Fitting a nanobody to an MSS4 homolog

A tyrosine on a short helix marks one side of our site, with a strand running nearby and charged loops beyond. It belongs to the target, a homolog of the guanine nucleotide exchange factor MSS4 from Aculeata. Every structure and binding outcome here is computed, and none is measured.

Target: MSANKDINILKDQDEKNKLKVYCTFCPSKMLNAGVARLVNIEFNLPYIHRKGEGEADQQELITDYWLVEDMYTFENIGVSHTVDNVKYLACADCERGPVGWHDVSTKKSYIALSRVKHE

Starting nanobody: QVQLQESGGGLVQPGGSLRLSCAASGRTRKNYDASWFRQAPGKEREFVATAYGSDGSTFYADSVQGRFTVSRDNAKNTVYLQMNSLKPEDTAVYYCAISWESGDTYKFLYWGQGTQVTVSS

Here is the predicted structure of the unmutated complex.
């Protein structure tokens, strides 16, 4: 869990991501700087798994997310089938995920700060 | 990483034609689906056309049916959008997108940077 101070260095004055957002396992860029907004929302996100390993049985409660209003904002993204009114998000290049979730009802996407790299 | 580069946009008079190209590079799959979307200022991005990789079939939004043709050159890994009988309402940034499924869990989506098409007198 990141301290509030650490999270504050990742956002700009408008609560947008100050840095580009990348996969932690490969060089894939998911978001440009300034396109997502920091939000605090509780969601139980399954542990990271590789393609073909199936869904993890264990979940992690994560609260700090980059809110992405429009799926087209991603440079690339993997999107799962719908599970309980959400879709899980993954890196499109190395296929590891979930790095976040997509709310089918609101059509908003959430990238977990702890599951991505900022540069 | 997959990269998409659109080209062919520009300024054209009503009734004119343009051909957009989208060159795909990087780790692409043989049978990707290719799509074109467009976004006018102040509007949501809307679907334009798709060329399916599996059987080469195509599908078009009603607003462009009969005027636009999507095609692929698999040897060049390039997708085209031929736009004929252009109207002012076709003015938008046009985006190329490709997608495929890999395994049973995720559909993977990639987007280009867009190319501006302006239709005016």
């Amino acid at each position: 869990m990141s301290a509030n101070k650490d999270i504050n260095i990742l956002k700009d004055q408008d609560e947008k991501n100050k840095l580009k957002v990348y996969c932690t396992f490969c060089p894939s860029k998911m978001l440009n700087a300034g396109v997502a907004r920091l939000v605090n929302i509780e969601f139980n996100l399954p542990y990271i798994h590789r393609k073909g390993e199936g869904e993890a049985d264990q979940q992690e409660l994560i609260t700090d997310y980059w809110l992405v209003e429009d799926m087209y904002t991603f440079e690339n993204i993997g999107v799962s089938h719908t599970v309980d009114n959400v879709k899980y998000l993954a890196c499109a290049d190395c296929e590891r995920g979930p790095v976040g979730w997509h709310d089918v009802s609101t059509k908003k996407s959430y990238i977990a700060l702890s599951r991505v790299k900022h540069e | 990483q997959v990269q998409l580069q659109e080209s062919g946009g520009g300024l054209v008079q009503p009734g004119g034609s343009l051909r957009l190209s989208c060159a795909a590079s990087g780790r692409t799959r043989k049978n990707y689906d290719a799509s074109w979307f467009r976004q006018a200022p102040g509007k949501e991005r809307e679907f334009v056309a798709t060329a399916y990789g599996s059987d080469g079939s195509t599908f078009y939004a009603d607003s462009v049916q009969g005027r636009f043709t999507v095609s692929r050159d698999n040897a060049k890994n390039t997708v085209y959008l031929q736009m004929n009988s252009l109207k002012p309402e076709d003015t938008a940034v046009y985006y190329c997108a490709i997608s495929w499924e890999s395994g049973d869990t995720y559909k993977f989506l990639y987007w280009g940077q867009g190319t501006q098409v302006t239709v005016s007198s």

Numbering runs sequentially along each chain, without an antibody scheme. At the start, binder framework residues F37, R45 and W111 surround that tyrosine, target Y72, while the binder's CDR3 loop lies along the target strand I77 to V79. All edits fall in CDR3, and each mutant is compared with the working design, the best so far.

1. Problem: Is Y106W predicted to be affinity-enhancing, affinity-reducing or affinity-neutral? Solution: Affinity-enhancing, and it becomes the working design. Tryptophan covers the same target patch as tyrosine: G78, V79, S80, Y88, L89 and A90. Its broader ring probably fills this surface of mostly small or nonpolar residues better. Next door, binder T105 gains contact and a backbone hydrogen bond with target H81.

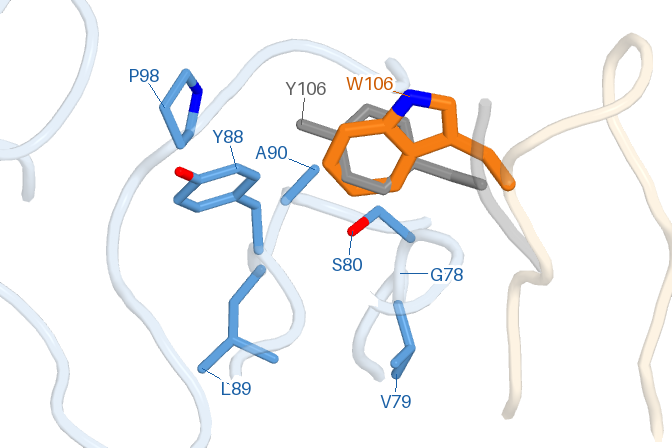
Y106W beside target G78 to S80 and Y88 to A90, with the old side chain gray, the new one orange and target residues blue. Each close-up shows one of several predicted models, with close polar atoms joined by dashes; a bond that most other predictions lack is treated as absent in the text.

2. Problem: Is the S102D mutant a weaker or stronger predicted partner for the target? Solution: Weaker, it appears, so serine stays. In the working design it only grazes target K51 and E95. Aspartate could attract the first and repel the second, but this mutant cannot be placed reliably, so we cannot tell which happens.

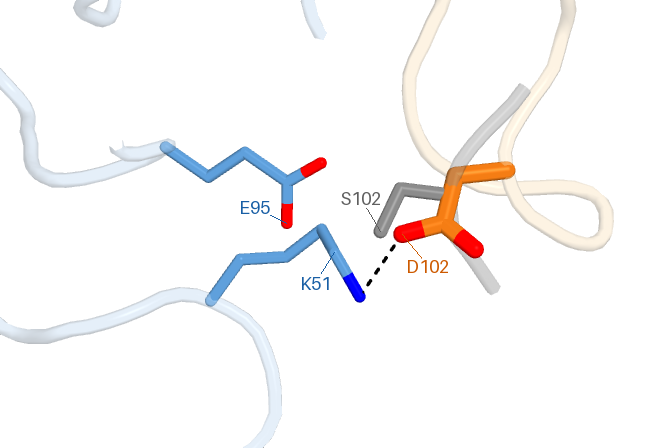
S102D with target K51 and E95.

3. Problem: Would K107E be expected to help or hurt the interaction? Solution: Hurt, and it is set aside. Both residues make a backbone hydrogen bond with target V79, so the charge reversal leaves the local contact intact. Farther along, binder Y110 loses its hydrogen bond and packing with target D93, which may account for the cost.

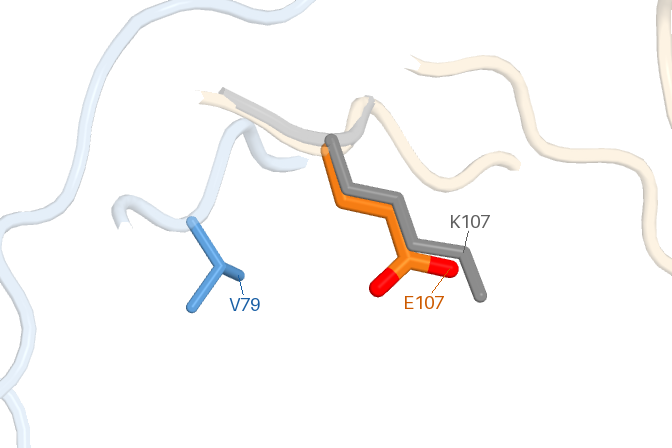
K107E with target V79.

4. Problem: Does Y110N show enhanced predicted affinity over the working design? Solution: No, greatly diminished, so tyrosine stays. It rests against target N76, A92 and D93 and hydrogen bonds to D93. The mutant has no dependable placement, but asparagine plausibly lacks the reach and flat surface to do the same job.

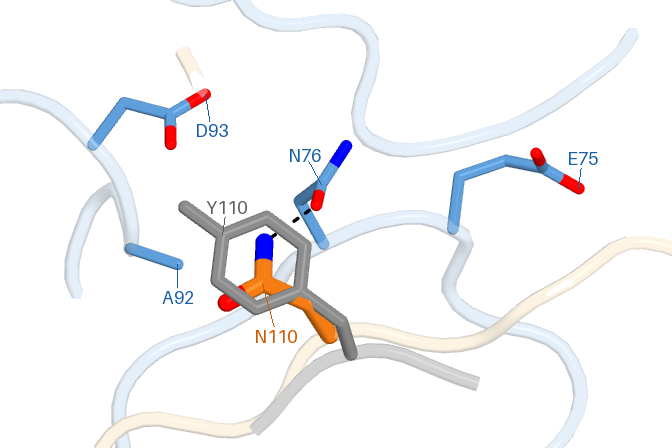
Y110N with target E75, N76, A92 and D93.

5. Problem: Does F108M strengthen the binder's modelled hold on the target? Solution: Yes, and the edit is carried forward. Methionine touches target G78, A92 and E95, just as phenylalanine does. The contacts alone do not explain the gain, though a flexible nonpolar chain may settle here more easily than a rigid ring.

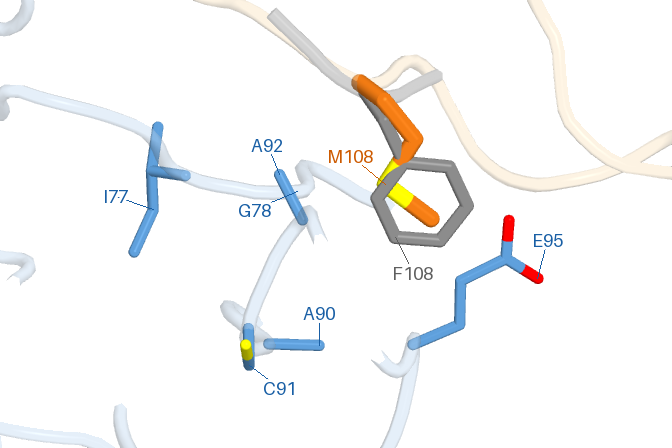
F108M with target G78, A92, E95 and neighbouring residues.

6. Problem: How should we categorise the predicted effect of S99L on affinity? Solution: Strongly affinity-reducing, and it is dropped. Serine has no consistent contact with the target, and the mutant's position is uncertain. The contacts therefore offer no explanation, although extra bulk could disturb the shape of this version of the loop.

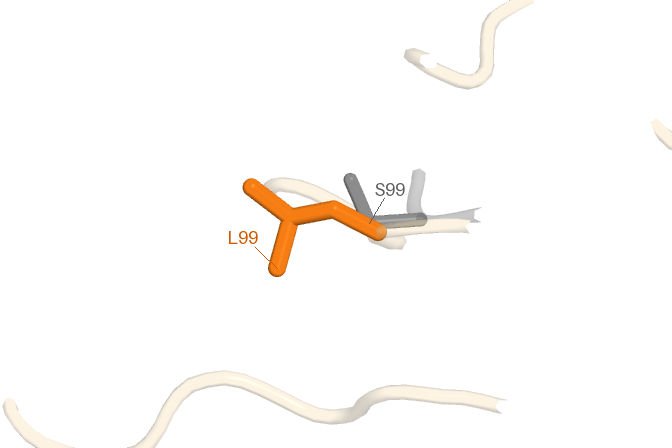
S99L laid onto the earlier design's pose, with no target residue close enough to draw.

7. Problem: Do S102L and W106I together make a weaker or stronger predicted partner? Solution: Much weaker, it appears, and neither is kept. Binder S102 now hydrogen bonds to target K51 and E95, which a leucine side chain cannot do, and isoleucine offers less surface than tryptophan to the patch around target G78. Either could matter, but the edits come together and yield no trustworthy pose.

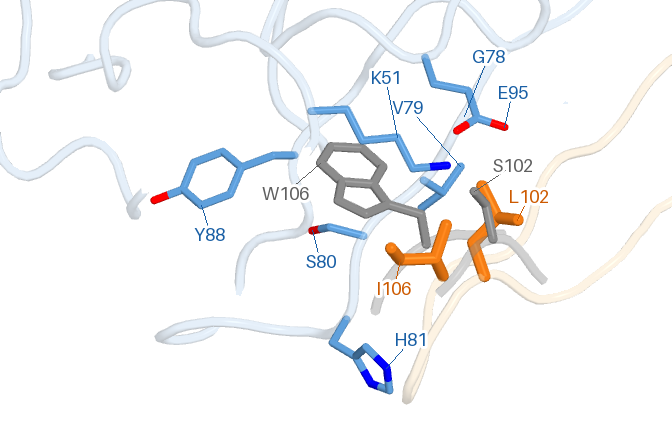
W106I and S102L laid onto the earlier design's pose, with target K51, G78 to H81, Y88 and E95.

8. Problem: Would W106F with L109F help or hurt the modelled interaction? Solution: Hurt, so the working design stands. The smaller ring at 106 loses target Y88 and L89, while F109 keeps its backbone bond to target I77 but shifts its packing from I77 to V79. Binder W111 picks up target F74, and binder T105 stops packing against target H81. Reduced coverage at 106 is a plausible cause, though this pair cannot prove it.

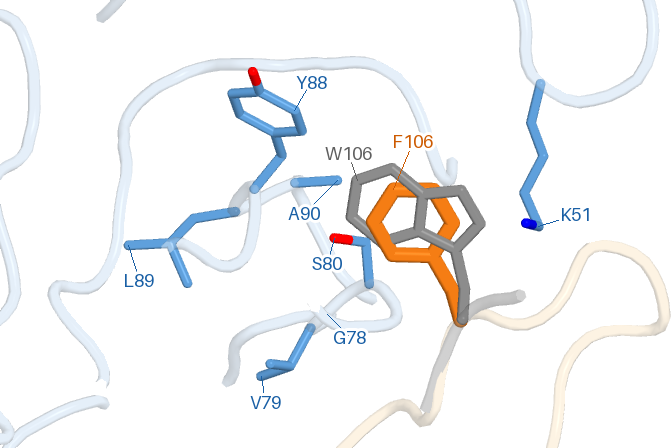
W106F with target K51, G78 to S80 and Y88 to A90.

9. Problem: Does combining W100F, E101T, T105G and K107E enhance predicted affinity? Solution: Yes, and all four enter the working design. Position 100 goes from no regular contact to brushing target A92 and E95, while 101 still has none. G105 gives up threonine's backbone bond and only skims target H81, E107 retains the bond to target V79, and binder S102 loses its bond to target E95. These contacts do not explain the gain, and no edit can claim it alone. Since K107E fares worse by itself, its effect may depend on the surrounding loop.

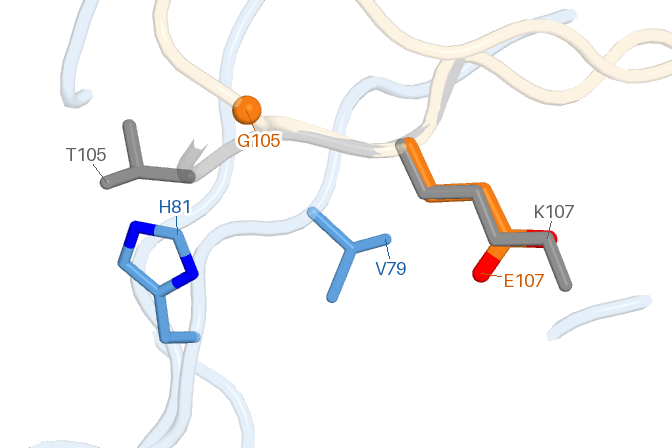
K107E and T105G with target V79 and H81.

10. Problem: Does E107Q tighten the predicted hold on the target? Solution: No, it loosens greatly, and glutamate stays. Glutamine is similar in size but neutral, and preserves the backbone bond to target V79. The losses lie elsewhere: binder Q1 leaves target P27, and binder Y110 loses its packing and hydrogen bond with target D93. The charge may act indirectly.

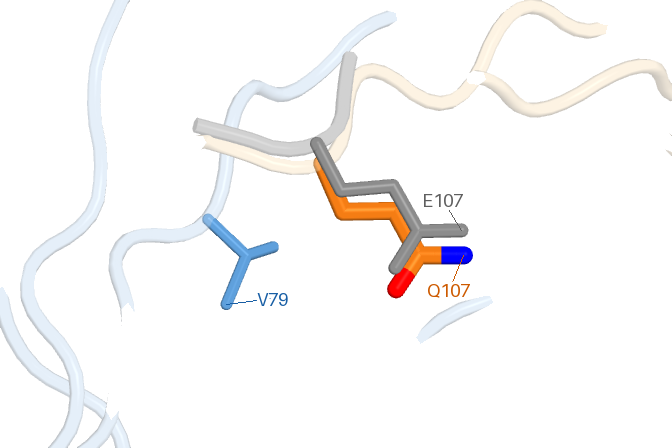
E107Q with target V79.

11. Problem: In which category of predicted affinity change does F100L with G105A belong? Solution: Strongly affinity-reducing, so both are discarded. F100 only brushes target A92 and E95, and G105 only skims target H81. With no reliable placement for the mutant, contacts tell us little. Losing the ring or glycine's backbone freedom might reshape the loop, but we cannot separate the two.

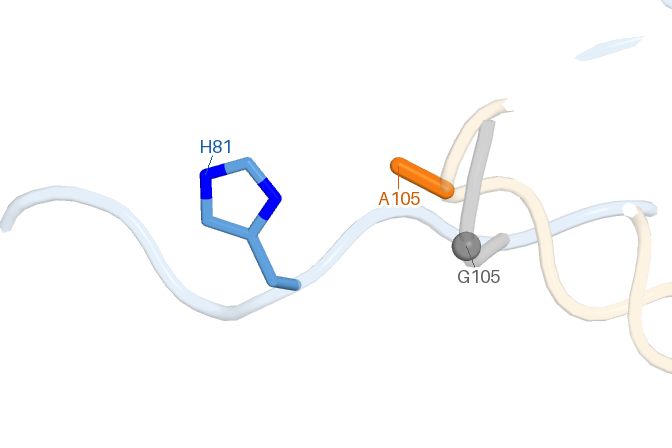
G105A with target H81.

12. Problem: Is the E107I mutant a weaker or stronger partner in the model? Solution: Weaker, it appears, and it is not kept. The branched, nonpolar residue retains the backbone bond to target V79 and adds no packing of its own. Binder Q1 moves from target P27 to D93, and binder Y110 loses its hydrogen bond to the D93 backbone, suggesting another indirect effect.

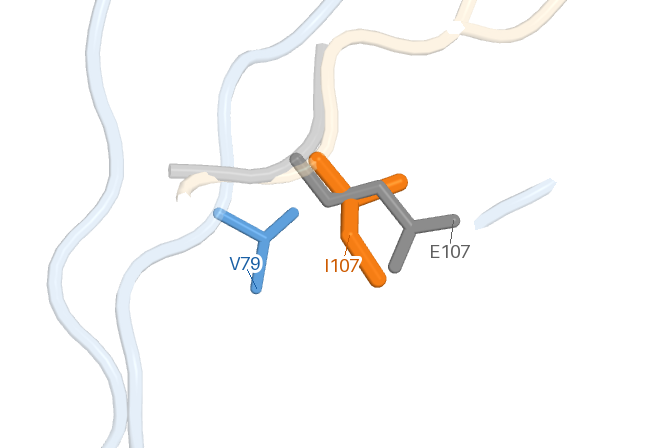
E107I with target V79.

13. Problem: Would L109F alone help or hurt predicted binding? Solution: Neither, really, so leucine stays. Phenylalanine again keeps the backbone bond to target I77 and trades packing against I77 for V79. Binder Y110 loses its bond to the target D93 backbone here too, so that loss need not be costly. The result also points toward W106F as the liability in mutant 8, though the loop has changed since.

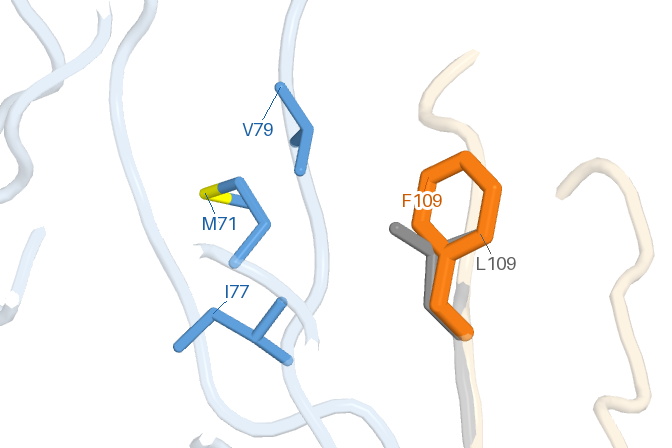
L109F with target M71, I77 and V79.

14. Problem: Does E107L show enhanced computed affinity over the working design? Solution: No, sharply diminished, and glutamate remains. The backbone bond to target V79 survives, but binder Q1 leaves target P27, and binder V2 and Y110 lose hydrogen bonds to target D93. Like isoleucine, leucine finds no new packing to repay the loss of glutamate.

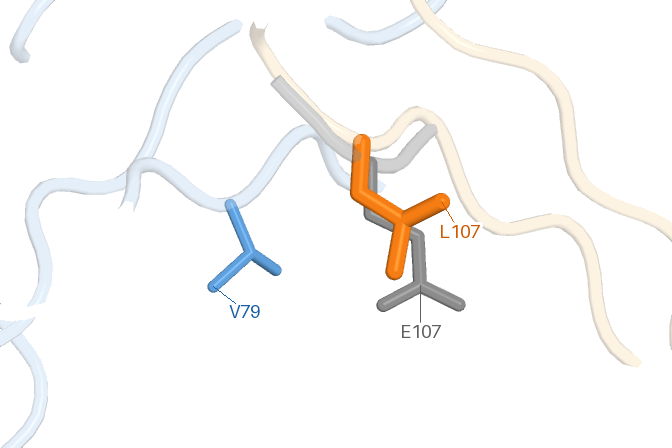
E107L with target V79.

15. Problem: Do S99L and S102D together strengthen the predicted hold? Solution: Yes, and both are carried forward. L99 now lightly touches target Y72. Where serine only grazed target E95, D102 forms a salt bridge with target K51, despite sitting near E95's like charge. Binder R45 trades target Y72 for a salt bridge with E75, binder Q1 moves from target P27 to bond with and rest against D93, and binder V2 loses its D93 bond. The new charge pairs plausibly help. Each edit fares worse alone in an earlier loop, so the gain may depend on their pairing or on the intervening changes.

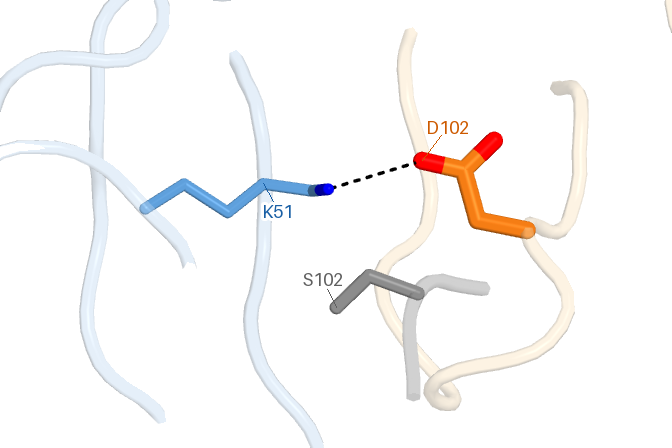
S102D with target K51, showing the old binder laid onto the new pose.

16. Problem: Is E107D affinity-enhancing, affinity-reducing or affinity-neutral in the prediction? Solution: Strongly affinity-reducing, so it is dropped. Aspartate keeps both the charge and the backbone bond to target V79, yet binder Q1 stops packing against target D93 and binder M108 leaves target E95. Charge alone seems insufficient. Glutamate's length may matter too, though no direct contact shows why.

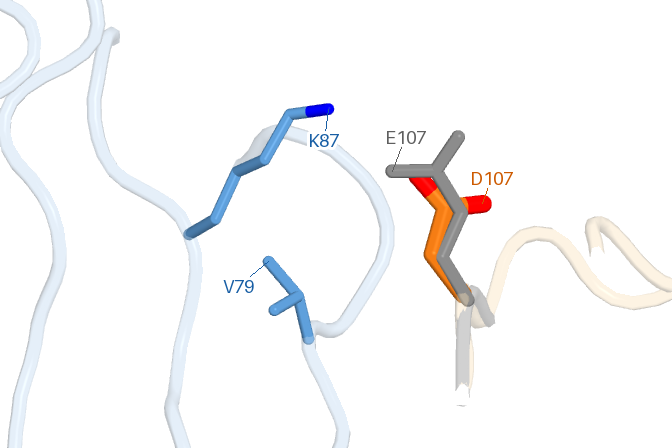
E107D with target V79 and K87.

17. Problem: Does L109I make a weaker or stronger predicted partner? Solution: Far weaker, it appears, and leucine stays. It now nestles against target Y72, F74 and I77. Isoleucine keeps I77 and the backbone bond but exchanges the aromatic residues for target M71. Binder W106 gains target Y88, while binder A97 loses Y72 and binder M108 loses K51 and E95. Branching next to the backbone, which leucine and phenylalanine both lack, may shift the loop.

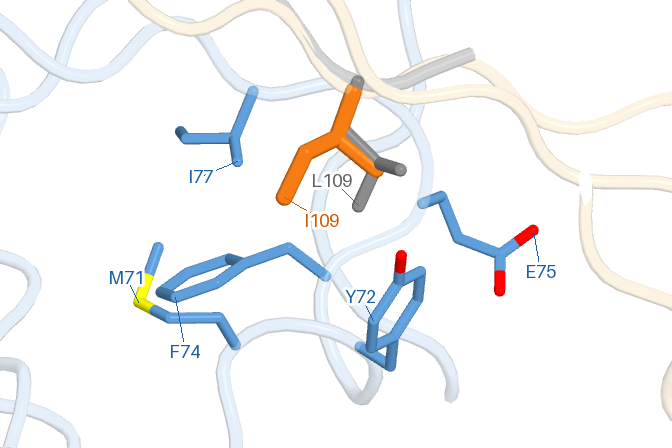
L109I with target M71, Y72, F74, E75 and I77.

Mutant 15 is the best design overall, with a confidently modelled interface and far better predicted binding than the start. It carries S99L, W100F, E101T, S102D, T105G, Y106W, K107E and F108M.

Final nanobody: QVQLQESGGGLVQPGGSLRLSCAASGRTRKNYDASWFRQAPGKEREFVATAYGSDGSTFYADSVQGRFTVSRDNAKNTVYLQMNSLKPEDTAVYYCAILFTDGDGWEMLYWGQGTQVTVSS

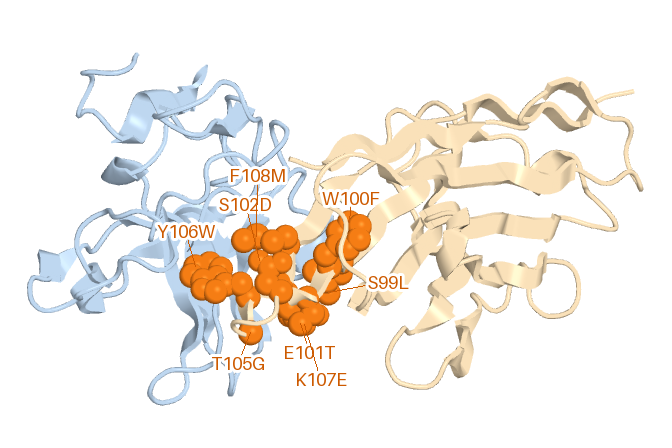
The whole final complex, with the target pale blue, the binder pale orange and side chains that differ from the start as orange spheres.

What does this target want? The predictions favor a CDR3 whose backbone pairs with target V79 and I77 through positions 107 and 109. Around that pairing they favor tryptophan at 106 over target G78 to S80, flexible methionine at 108 by target A92 and E95, leucine at 109, and tyrosine at 110 against target A92. Binder F37, A97, L109 and W111 enclose target Y72. In the final loop, acidic D102 and D104 meet target K51, while binder R45 pairs with target E75 and binder Q1 with D93 and E95.

The predictions argue against shrinking 106 or 110, putting isoleucine at 109, or replacing E107 once the surrounding loop is remodelled, even with close relatives. They favor L99, D102 and E107 in company, since each fares worse when introduced alone into an earlier loop.